Recognition of a molybdopterin synthase subunit by an antibody Fv

A surface that mixes exposed aromatic rings with charged side chains poses a chemical problem: a binder must cover the rings without stranding the charges. The target here, the catalytic subunit of molybdopterin synthase from an Acidobacteriota bacterium, presents such a surface. All structures and binding outcomes below are computational estimates, and none has been measured.

Target: MPTQELARALKTPGDGALVVFEGIVRNHSGGRRTLYLDYQAYESMAVRKMREVGDWVREHYPIAAIGMIHRLGRLEIGETSVAILVTSAHRHAALEACHEAINRLKRLVPIWKKEYFEDGGVWAEGSTLGEEAKGFAAEPGRKFEAEIAGRAGIRELTD

Starting Fv: VH: EVQLVQSGGGLVQPGRSLRLSCTASGFTNNLGINSWVRQAPGKGLEWVGFIFDKAHGGTTEYAASVKGRFTISRDDSKSIAYLQMNSLKTEDTAVYYCTRIIGHEVYWGQGTLVTVSS VL: DVVMTQSPLSLPVTPGEPASISCRSSQSLSYRNGRNFLDWYLQKPGQSPQLLIYLASNRASGVPDRFSGSGSGTDFTLKISRVEAEDVGVYYCMQNNPDAPPTFGPGTKVDIK

The predicted pose of the binder on its target:
Amino acid sequence: MPTQELARALKTPGDGALVVFEGIVRNHSGGRRTLYLDYQAYESMAVRKMREVGDWVREHYPIAAIGMIHRLGRLEIGETSVAILVTSAHRHAALEACHEAINRLKRLVPIWKKEYFEDGGVWAEGSTLGEEAKGFAAEPGRKFEAEIAGRAGIRELTD
Amino acid sequence: EVQLVQSGGGLVQPGRSLRLSCTASGFTNNLGINSWVRQAPGKGLEWVGFIFDKAHGGTTEYAASVKGRFTISRDDSKSIAYLQMNSLKTEDTAVYYCTRIIGHEVYWGQGTLVTVSS
Amino acid sequence: DVVMTQSPLSLPVTPGEPASISCRSSQSLSYRNGRNFLDWYLQKPGQSPQLLIYLASNRASGVPDRFSGSGSGTDFTLKISRVEAEDVGVYYCMQNNPDAPPTFGPGTKVDIK
């Protein structure tokens, strides 16, 4: 996961905070030992929906930039499946925006996770987000990045 | 065996309504996007619209040619997707296919003919 | 809307012969993550369409390796290295650019001479 490269692409001298969220493959789920995950997506729609999530977050939170990258294919225990980075002048907006971004990504973006256990693979259900987010007076962010990457081909975001 | 079985087609007059059904069997869950694609007689394929699974918001999207007239819905308790077609026009005459998309796998129904004619 | 064109519109072949179908889009289908949002479908006579190639070059499950896709930007090609009798039908390219609704090419009818 090119988190450091994404951070460099997003940060500016005007930023006082960087928040990074990484979703990491755990070795268990629901009391069962996880061997690996397989992420699949409807990729063009996933890219568009991730842009929409980023745009929504930028509109409702006073942040500078947001970037999101999600991996697809087989992922091993301990690998990062998703990264969300938010830059802002101050930490409060960046933390809240990042939290909202991951919740909306999981609810709105057509990425499906298949968990492989010792006795076979099971598709994991998504979550439902039922609440409206409260709006801030948002300043337009200067940059949004959204990437879908294959397991073997790590995507990078460059200016 | 994974199958999408369609029903509900037929002959209707312009301005009338018709509802198509797409029943899924052999799927172990309600994941995936349901879409509709149509093919006018002797013509190519045209996308009609999508509905997302509930896990991803259950929202719908439509082609401009049908927006405001067609409605896609799904009833996960019955494993059925619907295409409600209102204010039908002669140019809506086509074979209508339902699909289910999960990841890069696409499943197709057998097609249902809708004829809109006076 | 993204306009898709295909060439040729009709392609008579002899079994064992290679075949090549061109697809062109009115806008680039290349995305910065290395993806090309172009799929190929085959509709055999009397059947529903089936996905053949996704993201320009990946074979769908169960598709023989005699099928290959290539291209980027606005120009894409589907190749069949040796046509078999079961490959007859209409081949459609479809764009699915993130910022546009999906659109299909007009189709290329592949048939035995």
């Amino acid at each position: 996961m090119p988190t450091q490269e994404l951070a460099r692409a997003l940060k500016t001298p005007g930023d006082g905070a960087l928040v990074v969220f990484e979703g990491i493959v755990r070795n268990h789920s629901g009391g069962r030992r996880t061997l690996y995950l397989d992420y699949q997506a409807y990729e063009s729609m996933a890219v568009r929906k991730m842009r929409e999530v980023g745009d929504w977050v930028r509109e409702h939170y006073p942040i500078a930039a947001i970037g999101m990258i999600h991996r697809l294919g087989r992922l091993e225990i301990g690998e990062t499946s998703v990264a969300i980075l938010v830059t802002s002048a101050h930490r409060h907006a960046a933390l809240e925006a990042c939290h909202e971004a991951i919740n909306r990504l999981k609810r709105l973006v057509p990425i499906w996770k298949k968990e492989y256990f010792e006795d076979g693979g099971v598709w994991a259900e998504g979550s439902t987000l039922g609440e409206e987010a409260k709006g801030f007076a948002a300043e337009p962010g200067r940059k949004f990045e959204a990437e879908i990457a294959g397991r073997a081909g790590i995507r990078e975001l460059t200016d | 065996e994974v199958q999408l079985v369609q029903s509900g087609g037929g002959l209707v007059q312009p301005g009338r309504s018709l509802r198509l059904s797409c029943t899924a069997s052999g799927f172990t869950n309600n994941l995936g996007i349901n879409s509709w694609v149509r093919q006018a007689p002797g013509k190519g394929l045209e996308w009609v619209g999508f509905i997302f699974d509930k896990a991803h918001g259950g929202t719908t999207e439509y082609a401009a040619s049908v927006k405001g007239r067609f409605t896609i819905s799904r009833d996960d308790s019955k494993s059925i997707a619907y295409l409600q077609m209102n204010s039908l026009k002669t140019e809506d005459t086509a074979v209508y296919y339902c699909t289910r998309i999960i990841g890069h796998e696409v499943y197709w129904g057998q097609g249902t003919l809708v004829t809109v004619s006076s | 809307d993204v306009v898709m064109t295909q060439s040729p519109l009709s392609l008579p072949v002899t079994p064992g012969e290679p075949a090549s179908i061109s697809c062109r889009s009115s806008q680039s289908l290349s995305y910065r993550n290395g993806r090309n949002f172009l799929d190929w479908y085959l509709q055999k006579p009397g059947q529903s369409p089936q996905l053949l190639i996704y993201l320009a070059s990946n074979r769908a499950s169960g598709v023989p390796d005699r099928f290959s896709g290539s291209g980027s930007g606005t120009d894409f090609t589907l190749k069949i290295s040796r046509v078999e009798a079961e490959d007859v039908g209409v081949y459609y390219c479809m764009q699915n650019n993130p910022d546009a609704p999906p659109t299909f090419g007009p189709g290329t009818k592949v048939d035995i001479k």

Binder residues are marked HC (heavy chain) or LC (light chain) and numbered sequentially along each chain. Unmarked residues belong to the target. HC initially covers Y42, M45, P110, W112 and W123, while LC faces the polar helix around E43, S44 and R51. Each mutant is made from, and compared with, the best design so far, called the incumbent.

1. LC N33->Y replaces a CDR-L1 asparagine that hydrogen-bonds to the backbone of I148. For this binder, the change is predicted to be binding-neutral. The tyrosine finds no lasting partner, while HC H104 gains contact with E43. The original hydrogen bond appears dispensable, and the starting design remains the incumbent.

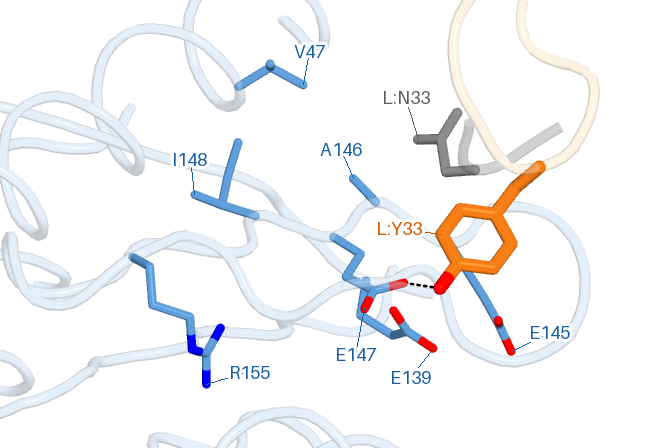
LC N33->Y near E147 and I148, with the old side chain gray, the new one orange and target residues blue. Here and below, any dashes link polar atoms that lie close in one sampled model; the text follows the consensus of the predictions, so the two can differ.

2. LC R32->N removes a CDR-L1 arginine paired with E145 and E147, and LC L55->M alters a CDR-L2 contact with E43. With these changes, the binder is predicted to hold the target less firmly. The methionine still meets E43, but the asparagine makes no persistent contact. Although the lost salt bridges are conspicuous, this pair cannot show which change is responsible. Neither is kept.

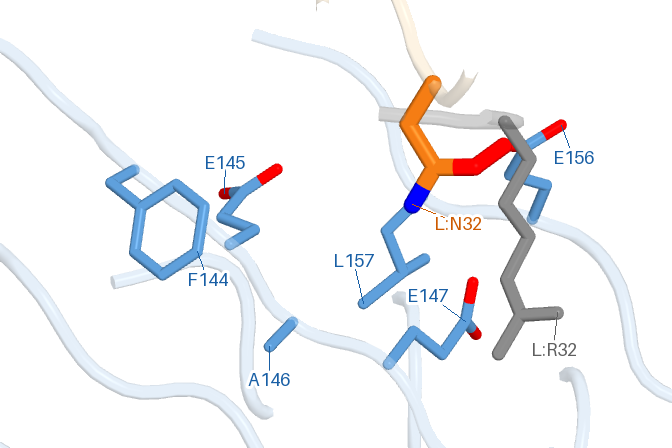
LC R32->N near E145 and E147.

3. LC P98->Y and LC D99->T alter CDR-L3, where the proline lies against S44 and V47, its backbone hydrogen-bonds to R48, and the aspartate pairs with R51. If both are introduced, the target is expected to find the binder a looser partner. The tyrosine spreads across S44, V47, R48 and R51, but the hydrogen bond and salt bridge disappear. Broader coverage may not repay the loss of polar pairing or of proline's rigidity, and the mutant is dropped.

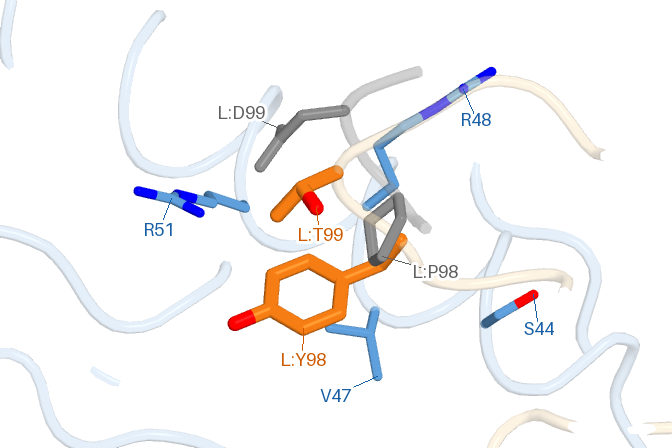
LC P98->Y and LC D99->T with S44, V47, R48 and R51.

4. HC G32->V and HC A55->S enlarge small residues, the first grazing W112 from CDR-H1, the second grazing K106, R107, G126 and S127 from CDR-H2. The models indicate probably a worse binder. Both new side chains remain marginal, but their neighbours shift. HC L31 trades nonpolar contact with W112 for a backbone hydrogen bond, HC D53 loses its bond to W112, and HC H56 its bond to the I111 backbone. Either change might disturb the loops, and the incumbent stays.

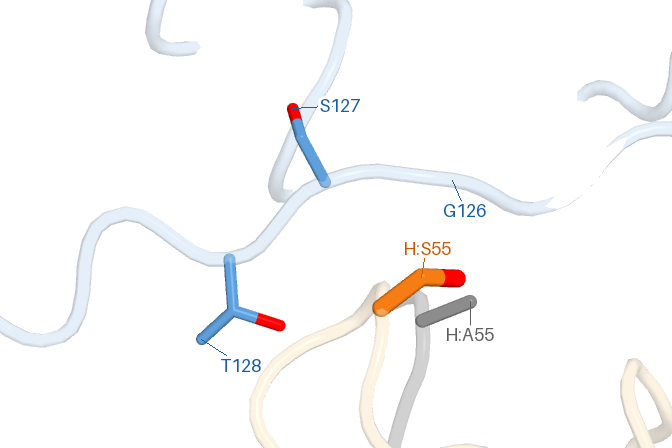
HC A55->S beside G126, S127 and T128.

5. HC L31->A shortens a CDR-H1 leucine resting on W112 and W123, and HC G103->T adds a side chain where CDR-H3 skims Q40, A41, Y42 and W112. Owing to these changes, the modelled interaction is undermined. The threonine reaches Q40, but the alanine only brushes W112, and HC I102 leaves W123. Uncovering the tryptophans is a plausible cost, though the changes are not separated. Both are discarded.

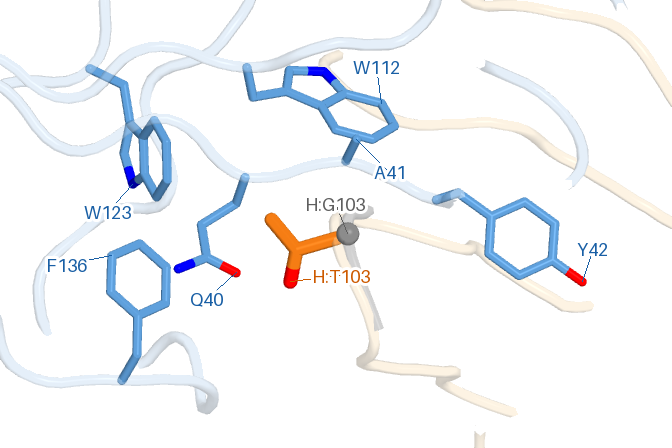
HC G103->T near Q40, Y42 and W112, with the old binder laid onto the new pose.

6. LC N33->R replaces the asparagine bonded to the I148 backbone, and LC F37->L removes a CDR-L1 ring lying against E43 and S44. This mutant's predicted binding underperforms the incumbent's, and it is set aside. The arginine hardly reaches D159, and the leucine retains S44 but not E43. A new salt bridge from HC E105 to K114 does not rescue the design. Since LC position 33 tolerates tyrosine, suspicion falls on the lost ring, without proof from this pair.

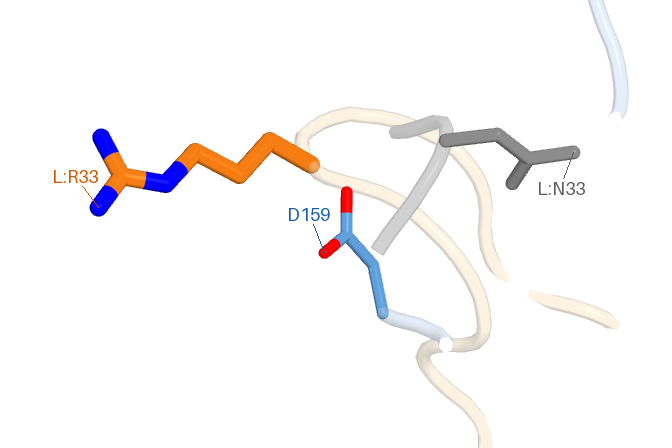
LC N33->R near D159, with the old binder laid onto the new pose.

7. LC R32->D reverses the charge that pairs with E145 and E147. For this binder, the change is computed to be binding-neutral and is not adopted. The aspartate has no stable contact with the target. These salt bridges probably contribute little, as is common for ion pairs exposed to water, so their loss alone is a poor explanation for mutant 2.

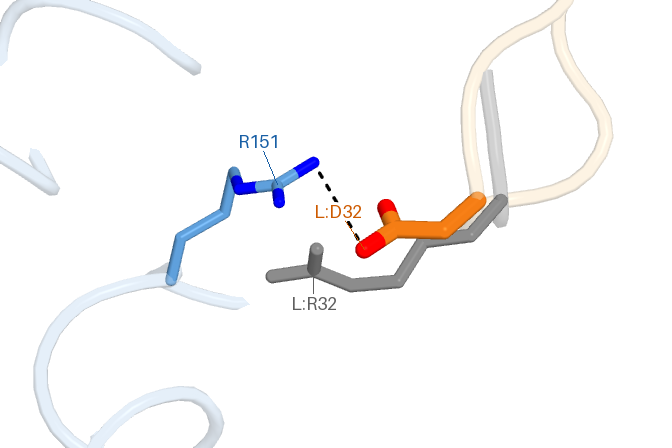
LC R32->D near R151, with the old binder laid onto the new pose.

8. HC H104->S shrinks a CDR-H3 residue in glancing contact with Q40 and A41. With serine here, the binder is predicted to hold the target just as firmly. The same faint contacts persist, suggesting that the imidazole does little work. The incumbent is unchanged.

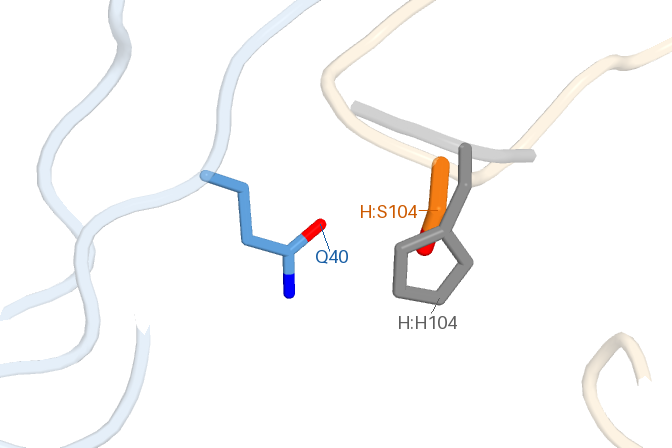
HC H104->S beside Q40.

9. LC F37->I exchanges the ring against E43 and S44 for a branched aliphatic group. If this change is made, the target is expected to find the binder a far looser partner. Like leucine, isoleucine keeps only S44. HC E61 also loses its salt bridge to K49, and the LC P98 backbone its bond to R48, despite new HC contacts with Q40, K114 and E125. A broad, flat ring probably seats the Fv against this helix in a way neither aliphatic residue can. The phenylalanine stays.

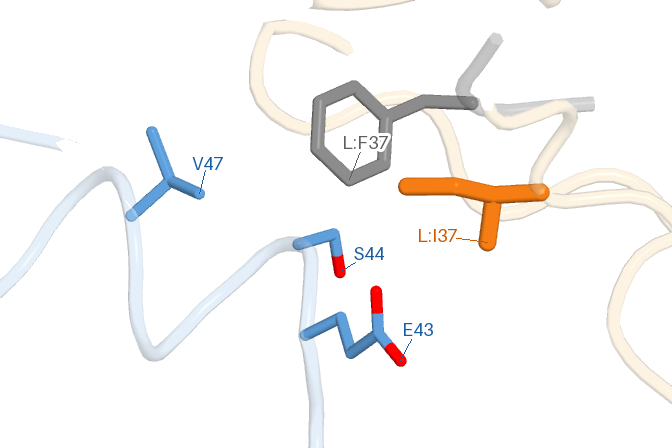
LC F37->I with E43, S44 and V47.

10. HC I102->F puts an aromatic ring in place of a CDR-H3 isoleucine touching W112 and W123. The prediction is probably a better binder, and this mutant becomes the incumbent. Phenylalanine keeps both partners and likely offers their indole rings a larger, better-matched surface. The gain comes even though LC N96 loses close contact with Y42 and the LC P98 backbone loses its bond to R48.

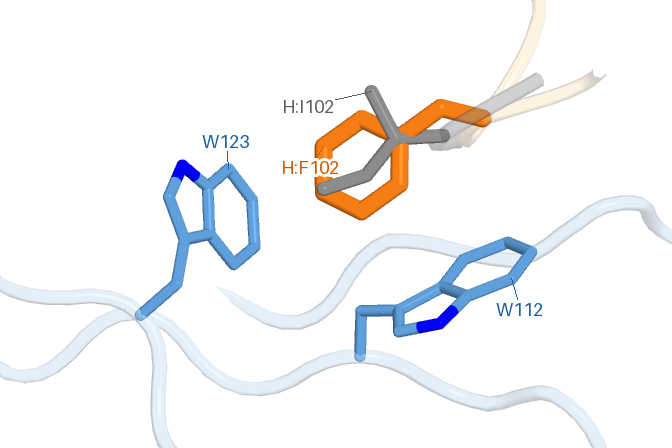
HC I102->F with W112 and W123.

11. LC R32->D is tried on the new incumbent, in which the arginine only skirts I154, R155 and E156. Under this change, the modelled interaction is undisturbed. Again the aspartate has no steady partner, and it is not retained. The arginine's drift between models supports the view that it anchors little.

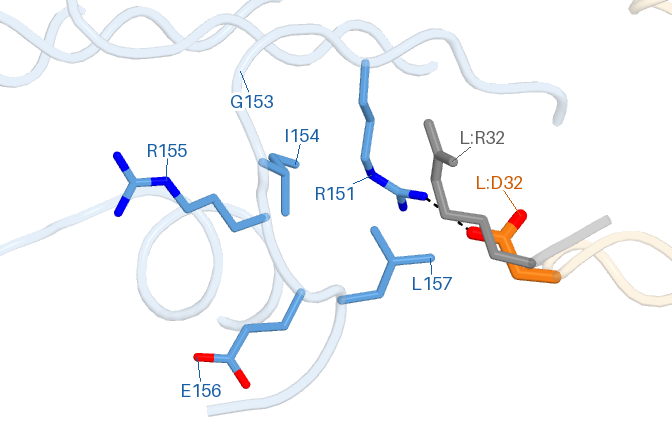
LC R32->D near I154, R155 and E156.

12. HC I33->P replaces a CDR-H1 side chain nestled among Y42, M45, P110 and W112, and LC Y31->Q removes a CDR-L1 ring against V47. The mutant's predicted binding falls far short of the incumbent's. Proline keeps only Y42 and W112, while glutamine gives up V47 and hydrogen-bonds to R51. HC L31 also loses W123, HC D53 its bond to W112, and LC L55 its contact with E43. Reduced nonpolar coverage on both chains, perhaps with loop strain from proline, could explain the result. Neither change is carried forward.

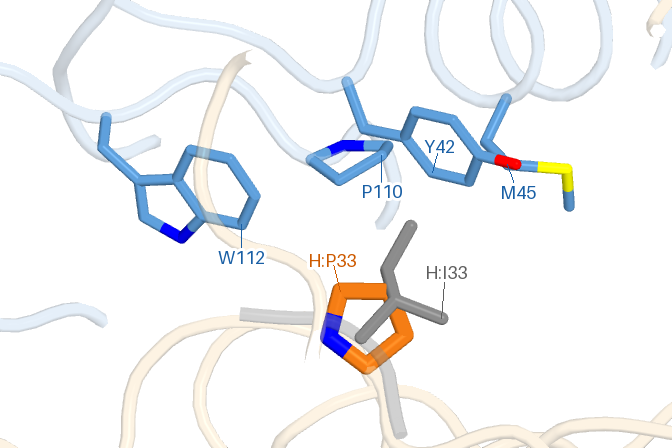
HC I33->P among Y42, M45, P110 and W112.

13. HC F52->L and HC G57->S alter CDR-H2, where the ring meets M45, K49 and P110 and the glycine forms a backbone-to-backbone hydrogen bond with R107. For this binder, the pair is predicted to help binding, and both enter the incumbent. Leucine preserves the ring's partners, and serine bonds to the R107 backbone. HC F50 now reaches K49, and the LC A100 backbone bonds to R48. A smaller hydrophobe may let the helix settle closer, or serine may secure the loop, but neither change can be credited alone.

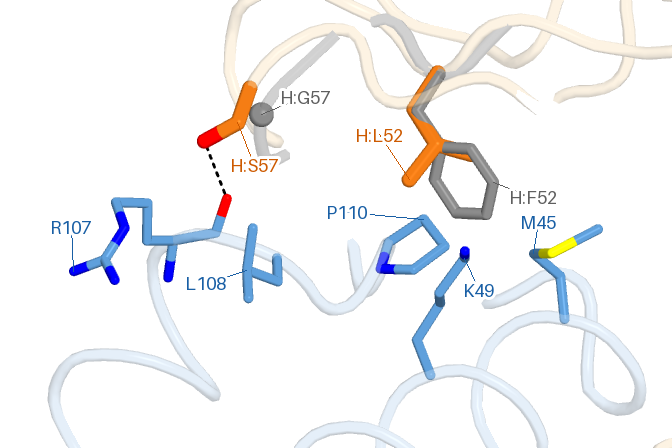
HC F52->L and HC G57->S with M45, K49, R107 and P110, the old binder laid onto the new pose.

14. HC F102->V shrinks the side chain spanning W112 and W123. With valine, the binder is predicted to hold the target less firmly, so phenylalanine is retained. Valine touches only W112, and HC L52 slips off M45, although HC H104 gains a hydrogen bond to E43. The position seems to reward size: valine falls short of W123, isoleucine reaches it, and phenylalanine probably covers it best.

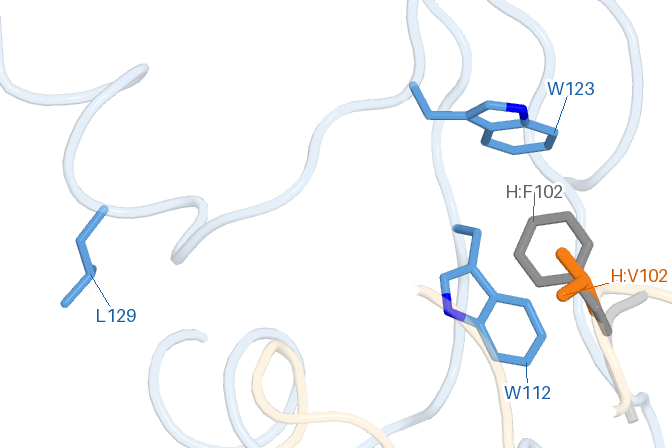
HC F102->V with W112, W123 and L129.

15. HC L52->D places a carboxylate where leucine meets M45, K49 and P110. If it is introduced, the target is expected to find the binder a far looser partner. The pose shifts, aspartate merely grazes L108, and HC F50 loses K49. Despite the nearby lysine, this pocket appears to need a nonpolar occupant, probably because burying a charge beside methionine and proline is costly. The leucine stays.

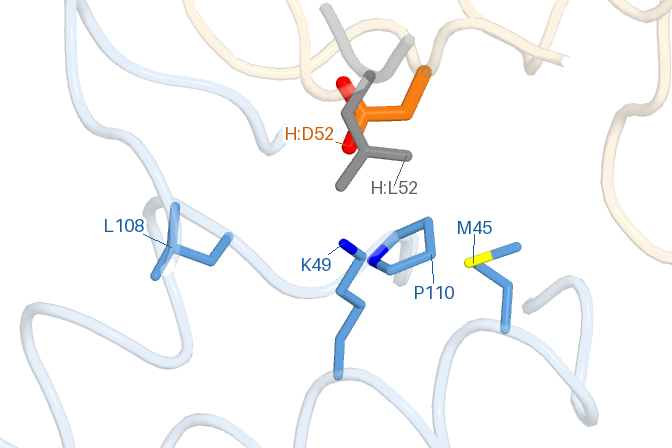
HC L52->D with M45, K49, L108 and P110.

16. HC G32->D adds a charged side chain at the edge of W112, which the glycine scarcely contacts. The models suggest probably a neutral change, and the incumbent stands. Aspartate remains peripheral. HC H56 loses W112 and its bond to the I111 backbone, while LC D39 gains a hydrogen bond to Y42, which may compensate. Glycine is apparently not required here.

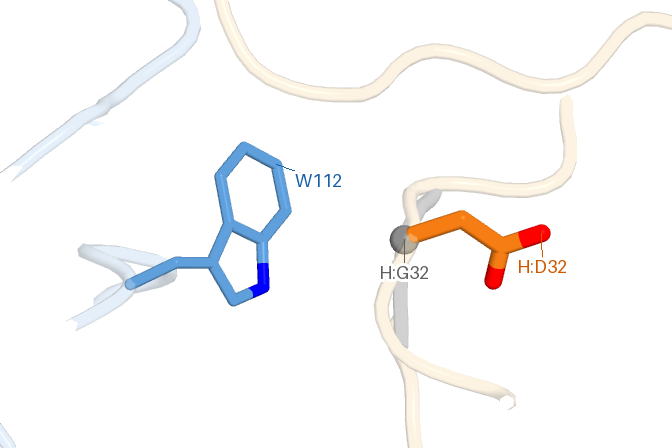
HC G32->D beside W112.

The best design overall is mutant 13, carrying HC F52->L, G57->S and I102->F. Its interface is confidently modelled, and it is predicted to bind better than the starting Fv.

Final Fv: VH: EVQLVQSGGGLVQPGRSLRLSCTASGFTNNLGINSWVRQAPGKGLEWVGFILDKAHSGTTEYAASVKGRFTISRDDSKSIAYLQMNSLKTEDTAVYYCTRIFGHEVYWGQGTLVTVSS VL: DVVMTQSPLSLPVTPGEPASISCRSSQSLSYRNGRNFLDWYLQKPGQSPQLLIYLASNRASGVPDRFSGSGSGTDFTLKISRVEAEDVGVYYCMQNNPDAPPTFGPGTKVDIK

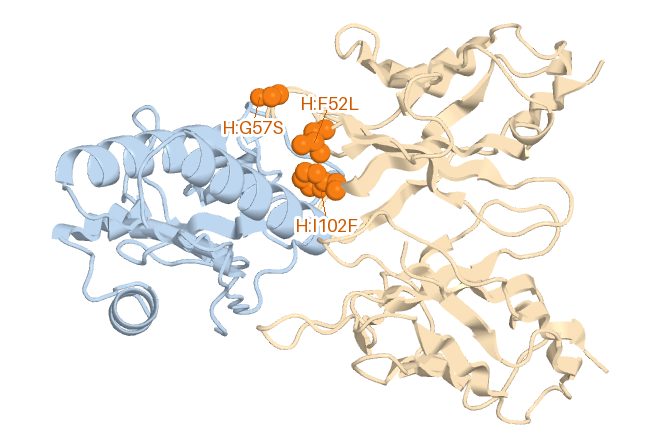
The final complex, with the target pale blue, the binder pale orange and side chains that differ from the start as orange spheres.

The predictions favor a nonpolar HC core supported by an LC ring. The clearest preferences are an aromatic group at HC 102 across W112 and W123, a hydrophobe at HC 52 against M45, K49 and P110, and phenylalanine at LC 37 against E43 and S44. Paired changes also support serine at HC 57 alongside leucine at HC 52, and keeping HC L31, HC I33, LC Y31, LC P98 and LC D99. Hydrogen bonds from HC D53, HC H56 and LC N96, and salt bridges from HC E61 and LC R35, complete the modelled interface, though these residues are never varied. HC 32, HC 104, LC 32 and LC 33 each accept a substitution without predicted gain. The models disfavor a carboxylate at HC 52, a small side chain at HC 102 and a branched aliphatic residue in place of the LC 37 ring.